Substitutions in a nanobody against a bacterial PIN domain nuclease

Target, a bacterial PIN domain nuclease: MKKKFLIDTDIIIYWLANKYPSIDLRMKQAGRKSVFISSITVAELYFGAYNSVRKEENLGVAEGLLAKIDIVPFDEKAGKYFGEMKASLKRKGRIISDSDIFIAATAFSNNLILVTNNEEHFGRIKNLTIENWAS

Starting nanobody (numbered sequentially, not by an antibody scheme): QVQLQESGGGLVQAGGSLRLSCAASGSTSNIYGMGWYRQAPGKQRELVAAILKWIFDNYANSVKGRFTISRDNAANTVYLQMNSLKPEDTAVYYCNVRIFYEGFNGEKYWGQGTQVTVSS

Predicted complex (target, then binder):
Amino acid sequence: MKKKFLIDTDIIIYWLANKYPSIDLRMKQAGRKSVFISSITVAELYFGAYNSVRKEENLGVAEGLLAKIDIVPFDEKAGKYFGEMKASLKRKGRIISDSDIFIAATAFSNNLILVTNNEEHFGRIKNLTIENWAS
Amino acid sequence: QVQLQESGGGLVQAGGSLRLSCAASGSTSNIYGMGWYRQAPGKQRELVAAILKWIFDNYANSVKGRFTISRDNAANTVYLQMNSLKPEDTAVYYCNVRIFYEGFNGEKYWGQGTQVTVSS
């Protein structure tokens, strides 16, 4: 079965900025139809653009990407996993941001491999499959 | 600062073909997109074709099926293959590059342009 990936916000930013050539390689290897972003990443990209000095130019960056990449919405199924993950992390005293939990829950509920450079935070989530394309 | 060198323009008969090239030099490490625009006399500059991260391309409706954009990332060069040229394609063609830095800081750079003239 061909692997499918949910790309976190930081990896998207690094990809656009050409910070790690390994991201381009892994994107090419996976192919366009196997890579996704979360609707939470959509929100974060728009926030970055609206919060920037060159707002119109950076909205163009975000909109250009979002017109072409497949987006996975956060839904009721992911909401159940979000609640379970957040409660578990809270009990262990290992809290991560809500944005990260939303993204992790989206990946888990859709059987997607989460691509992130923040292995420490996402590694705290049981049974989540993670890859780091920035290394 | 990015500098762009276009080439490949000229005079061609209707139905003919041309291939435009645009090589980027200077601070090129953050280029995420490259493309071609054109401006005919008395008209506004319009998008012809663009490519983002070598996997997303976009074409003006008037050139779909006739023009093909491609990019050589190693050489920071974008190409426009123009087939089945029409007199309406007569314009100055401009290379464009788009740069993105981590701080959500996008920039655009333009070439000087290359003339394409299609005679009937």
């Amino acid at each position: 079965m061909k692997k499918k990936f949910l790309i976190d916000t930081d990896i998207i930013i690094y990809w656009l900025a050409n910070k790690y050539p390994s991201i381009d390689l892994r994107m090419k290897q996976a192919g366009r139809k196997s890579v996704f972003i979360s609707s939470i990443t959509v929100a974060e990209l728009y926030f970055g653009a609206y919060n920037s000095v060159r707002k119109e130019e950076n909205l163009g960056v975000a909109e250009g990407l979002l017109a072409k990449i497949d987006i996975v919405p956060f839904d009721e199924k992911a909401g159940k996993y979000f609640g379970e993950m957040k409660a578990s992390l809270k009990r262990k005293g290992r809290i991560i941001s809500d944005s990260d939990i939303f993204i992790a829950a989206t990946a888990f509920s859709n059987n997607l491999i989460l691509v992130t450079n923040n292995e420490e935070h996402f590694g705290r989530i049981k049974n989540l499959t993670i890859e780091n394309w920035a290394s | 600062q990015v500098q762009l060198q276009e080439s490949g323009g000229g005079l061609v008969q209707a139905g003919g073909s041309l291939r435009l090239s645009c090589a980027a030099s200077g601070s090129t490490s953050n280029i995420y997109g490259m493309g071609w625009y054109r401006q005919a006399p008395g008209k506004q500059r319009e998008l012809v074709a663009a490519i983002l991260k070598w996997i997303f391309d976009n074409y003006a409706n008037s050139v779909k099926g006739r023009f093909t954009i491609s990019r050589d990332n190693a050489a920071n060069t974008v190409y426009l293959q123009m087939n089945s040229l029409k007199p309406e394609d007569t314009a100055v063609y401009y290379c464009n590059v788009r740069i993105f830095y981590e701080g959500f800081n996008g920039e655009k750079y333009w070439g000087q342009g290359t003339q394409v003239t299609v005679s009937s």

However plausible they look, all structures and binding effects here are computed predictions, not measurements.

Candidate 1. What N58E in the binder's CDR2 produces is tighter predicted binding. Neither the asparagine nor the glutamate makes a steady contact with the target, so the contacts do not explain the gain. This becomes the working design.

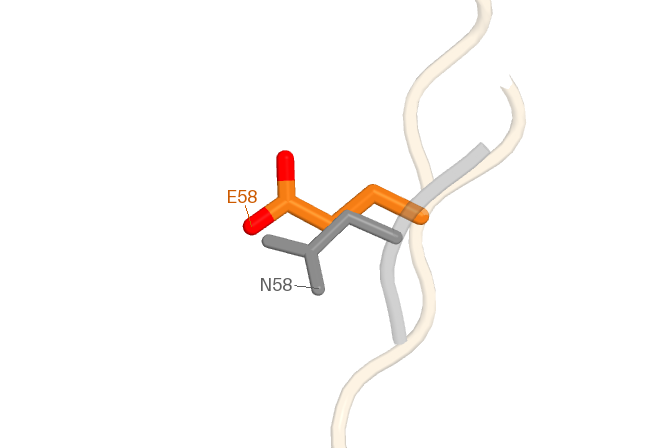
N58E, with no target residue near enough to draw; close-ups show old side chains in gray, new ones in orange and target residues in blue. Throughout, dashed lines are the polar contacts of just the one model drawn; a bond that most other predictions lack is treated as absent in the text.

Candidate 2. The predicted effect of F56Y in CDR2 with N105D in CDR3 is that binding gets much weaker. F56 lies against target W15, R32, L65 and K68, whereas the tyrosine keeps only K68. D105 turns a glancing contact into a salt bridge with target R54. The added hydroxyl may suit the partly nonpolar site at 56 poorly, though the two effects cannot be separated. Neither substitution is kept.

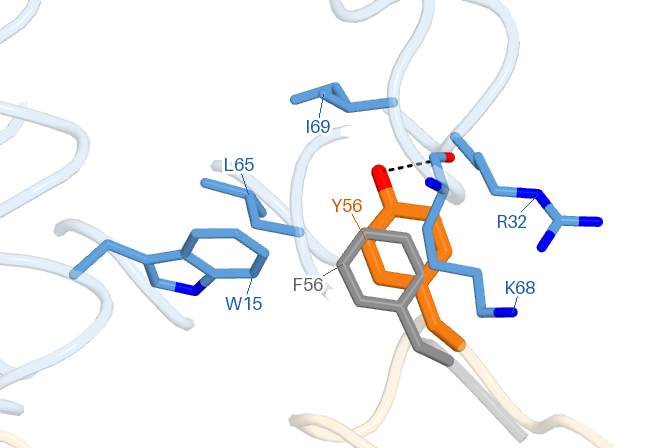
F56Y with target W15, R32, L65, K68 and I69.

Candidate 3. Swapping in F100H and F104Y, both in CDR3, is expected to leave a far weaker binder. In the working design, F100 rests on target I13, L16, A17 and V61, while F104 contacts target I13, L45, G48, A49 and N58. The candidate has no reliable modelled pose. Both substitutions bring polar groups to largely hydrophobic surfaces, and either could be responsible. Both are dropped.

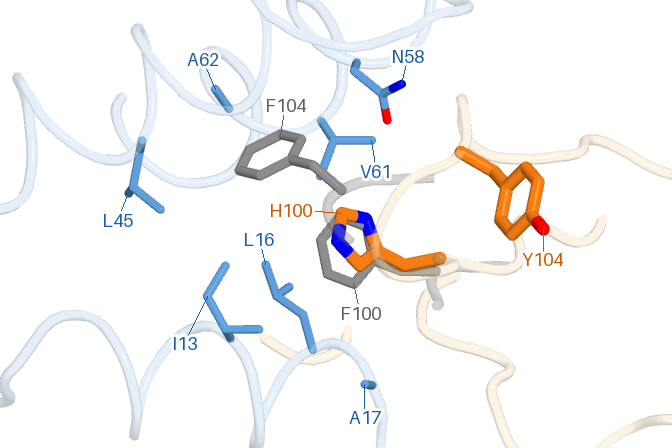
F100H and F104Y laid onto the earlier pose, with target I13, L16, A17, L45, N58, V61 and A62.

Candidate 4. Should K53D in CDR2 and F104Y be adopted, the target is predicted to be held far more weakly. K53 leans on target W15, hydrogen-bonds to the W15 backbone and to N18, and forms a salt bridge with D24. An aspartate would be shorter and would bring negative charge toward that acidic residue. Again the binder cannot be placed with confidence, and F104Y remains a suspect without being isolated. The working design stands.

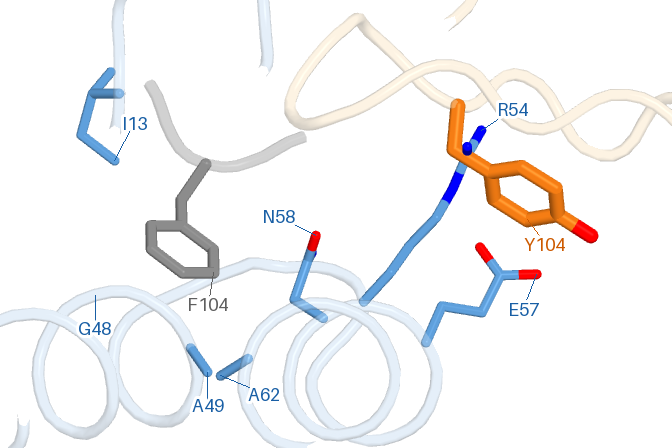
F104Y laid onto the earlier pose, with target I13, G48, A49, R54, E57, N58 and A62.

Candidate 5. G106A and E107R together in CDR3 produce tighter predicted binding. G106 offers only backbone hydrogen bonds, to target R54 and N58; the alanine keeps the second and adds packing against target E57 and N58. R107 still touches target R54, but a salt bridge gives way to a close pair of like charges, and binder F104 loses target A49. The new methyl group is the more plausible source of the gain, although it is not tested alone. Both substitutions enter the working design.

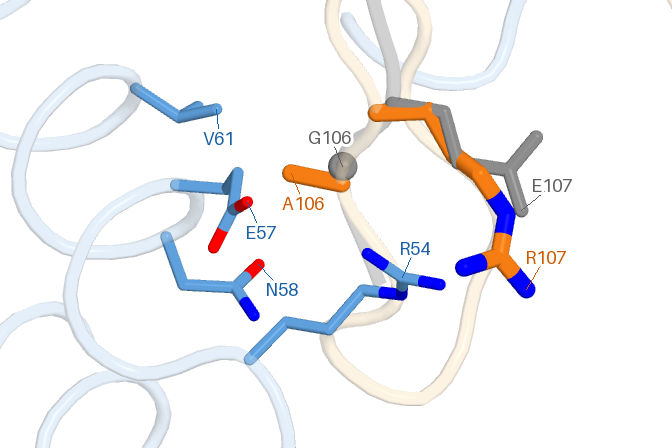
G106A and E107R with target R54, E57, N58 and V61.

Candidate 6. With K53Q, binding is predicted to get much weaker. Glutamine preserves the packing and backbone hydrogen bond at target W15 but loses the links to N18 and D24. A new hydrogen bond from binder W54 to target D24 evidently does not compensate. Lysine's reach and charged tip seem to suit this polar cluster better, and K53 stays.

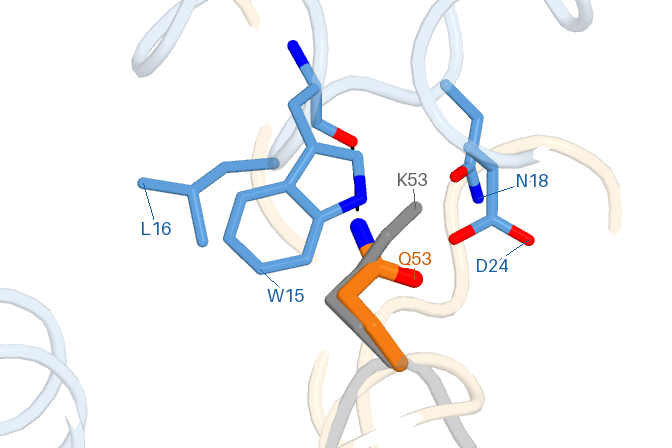
K53Q with target W15, L16, N18 and D24.

Candidate 7. Swapping in E102V in CDR3 is predicted to leave about as good a binder. The glutamate touches target Y14 and K19 and forms a salt bridge with the latter; valine instead settles against target I13. A hydrophobic contact appears to be a fair exchange for the ion pair. The working design is unchanged.

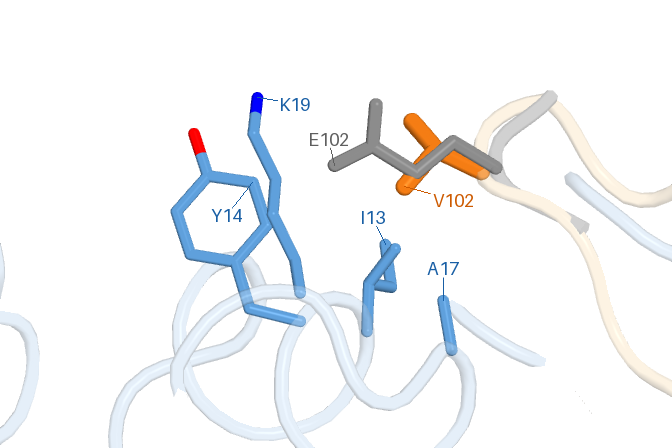
E102V with target I13, Y14, A17 and K19.

Candidate 8. Should I55V in CDR2 and F100I be adopted, the modelled hold on the target is far weaker. I55 only grazes target W15 and M27, whereas F100 covers I13, L16, A17 and V61. No dependable pose emerges for the candidate. F100 has more to lose, and a smaller, branched side chain may not replace its flat ring, but I55V could contribute. Both are discarded.

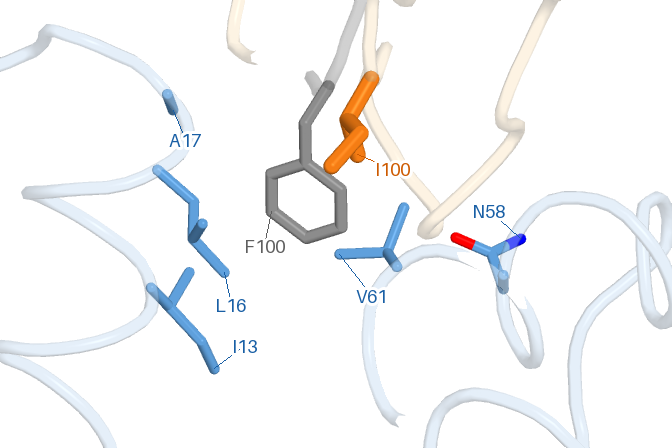
F100I laid onto the earlier pose, with target I13, L16, A17, N58 and V61.

Candidate 9. What W54S in CDR2 produces is much tighter predicted binding. The tryptophan only packs against target K28. Serine keeps that contact and hydrogen-bonds to target D24 through both backbone and side chain. Nearby, binder L52 gains target W15, binder F56 gains target I69, and binder K53 trades its D24 salt bridge for packing on the same residue. A small hydrogen-bond donor probably suits the aspartate and lets the whole loop sit closer. W54S joins the working design.

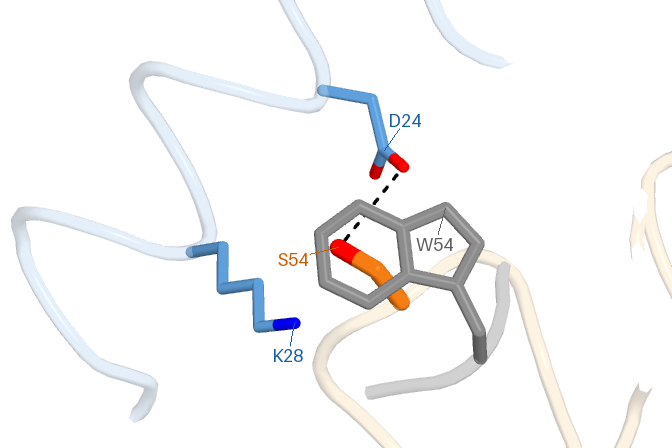
W54S with target D24 and K28.

Candidate 10. Under R107D, binding is expected to get neither stronger nor weaker. The like-charge contact with target R54 becomes a salt bridge, which looks favorable but brings no clear gain. Charge here seems to matter little, perhaps because water screens it, which fits A106 driving the gain in candidate 5. R107 stays.

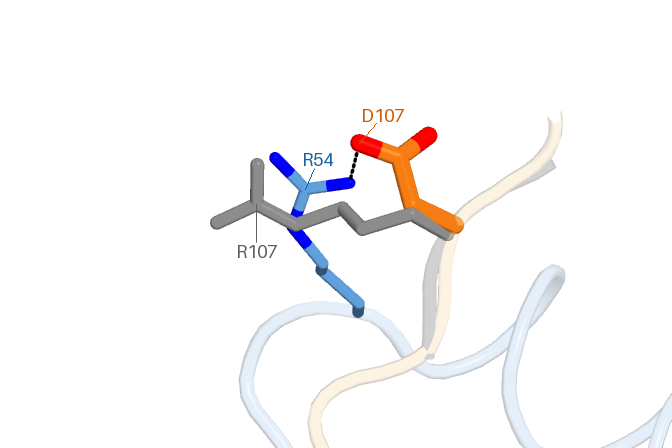
R107D with target R54.

Candidate 11. Swapping in I55L in CDR2, with Y101T and E102V in CDR3, is expected to leave a stronger binder. I55 now contacts target W15, M27 and K28; leucine keeps the first two and reaches G31 and R32 in place of K28. Position 101 only brushes target A17 with either side chain, and V102 again exchanges Y14 and K19 for I13. Elsewhere, binder K53 gains target L16, binder F104 trades target L45 for A49, and binder A106 loses its hydrogen bond to target N58. E102V was about neutral alone on an earlier design, so leucine's fit is a reasonable but unproven explanation. All three are carried forward.

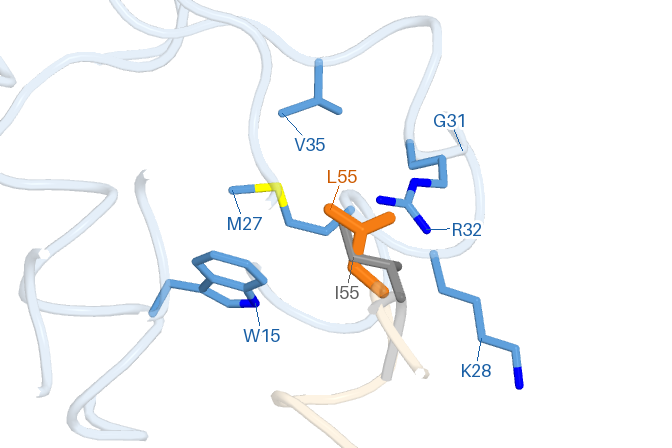
I55L with target W15, M27, K28, G31, R32 and V35.

Candidate 12. Should L55S be adopted, the target is predicted to be held more weakly. Serine gives up the packing on target W15, M27, G31 and R32 and only skims K28. Binder S54 loses its K28 contact and a hydrogen bond to target D24, and binder K53 loses target L16, although binder L52 picks up target L16, L65 and K68. Position 55 appears to need hydrophobic bulk, so L55 remains.

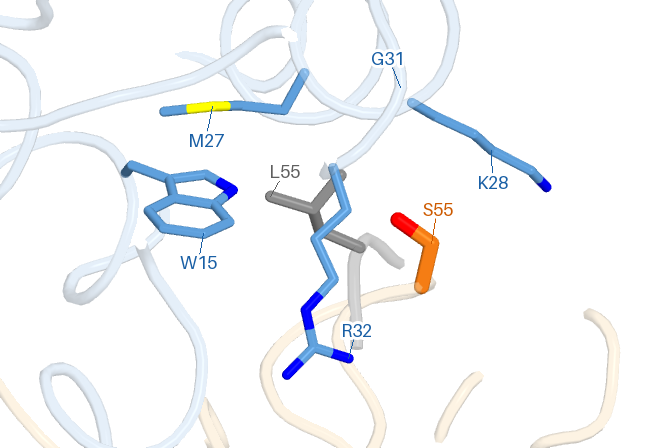
L55S with target W15, M27, K28, G31 and R32.

Candidate 13. F56M and E58K in CDR2, with F100L in CDR3, produce much weaker predicted binding. F56 spans target W15, R32, K68 and I69, while methionine scarcely reaches K68. Binder E58 by now forms a salt bridge with target K68, which lysine reduces to packing. L100 keeps target L16 and V61 but loses I13 and A17. A few neighboring contacts shift both ways. Each substitution removes something plausibly useful, so the loss cannot be assigned to one, and none is kept.

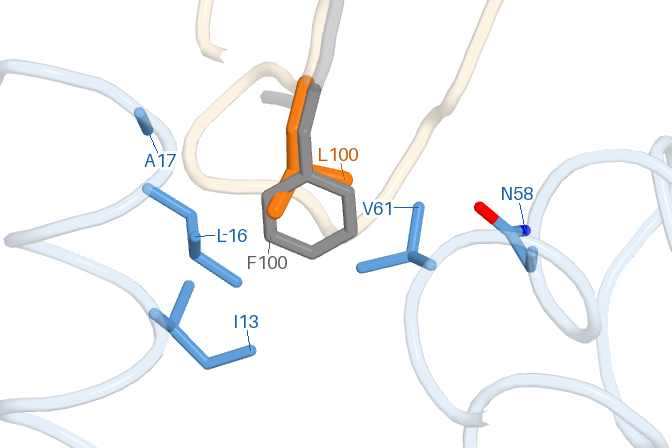
F100L with target I13, L16, A17, N58 and V61.

Candidate 14. The computed effect of L52F in CDR2 is that binding stays about the same. Leucine touches only target W15, and phenylalanine adds L16, L65 and K68. However, binder I31 and K53 both lose their hydrogen bonds to target N18, and K53 also loses L16. The extra packing seems to be offset by disturbing these neighbors. The working design keeps L52.

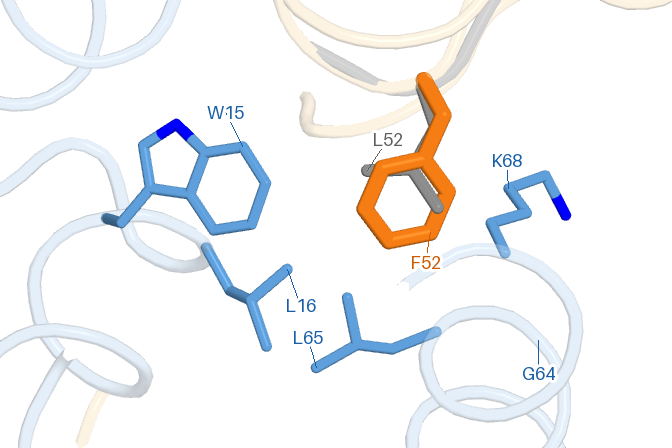
L52F with target W15, L16, G64, L65 and K68.

Candidate 15. Swapping in K53G is predicted to leave a far weaker binder. The lysine's hydrogen bonds to target W15 and N18 disappear, and its packing on W15, L16 and D24 dwindles to faint contact with W15 and D24. Binder I31 also loses target N18, and binder F100 loses target I13, despite small gains at binder L52 and A106. Together with K53Q, this suggests that both the lysine's long chain and its amine matter. K53G is not kept.

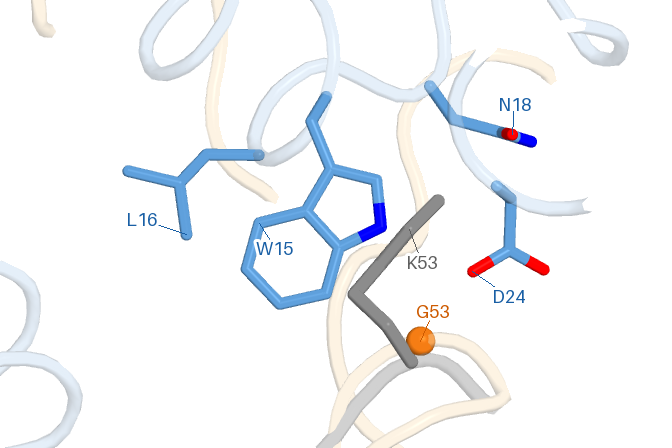
K53G with target W15, L16, N18 and D24.

The best design overall is candidate 11, carrying W54S, I55L, N58E, Y101T, E102V, G106A and E107R. It is predicted to bind far better than the start, with a confidently modelled interface.

Final sequence: QVQLQESGGGLVQAGGSLRLSCAASGSTSNIYGMGWYRQAPGKQRELVAAILKSLFDEYANSVKGRFTISRDNAANTVYLQMNSLKPEDTAVYYCNVRIFTVGFNARKYWGQGTQVTVSS

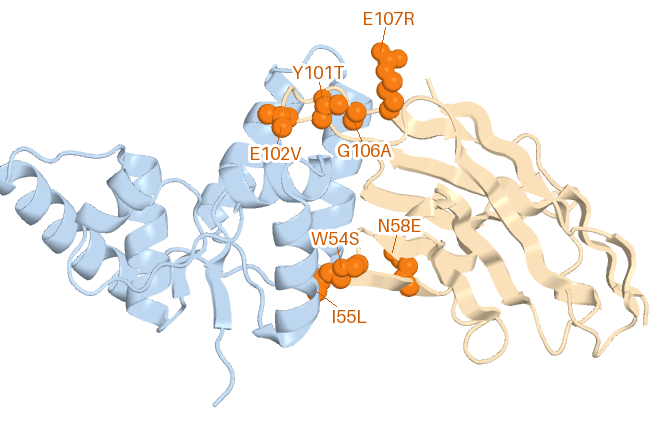
The final complex, target in pale blue and binder in pale orange, with side chains that differ from the start as orange spheres.

Against this target, the predictions favor a CDR2 with lysine at 53 for target W15 and N18, a small hydrogen-bonding serine at 54 for target D24, and leucine at 55 against target W15 and M27. Glutamate at 58 is also preferred and can pair with target K68. Binder CDR1, never varied, hydrogen-bonds to target A17 and N18.

Phenylalanines at binder 56, 100 and 104 appear to carry the hydrophobic interface: F56 around target W15 and K68, F100 on I13, L16, A17 and V61, and F104 on I13, G48 and A49. Every candidate replacing one is predicted to bind far worse, though always with other substitutions present. Alanine at binder 106 probably adds useful packing.

The predictions argue against replacing K53, putting tryptophan at 54 or serine at 55, and making those three rings more polar or aliphatic. Extra bulk at binder 52 and salt bridges from binder 102 or 107 bring no clear computed benefit.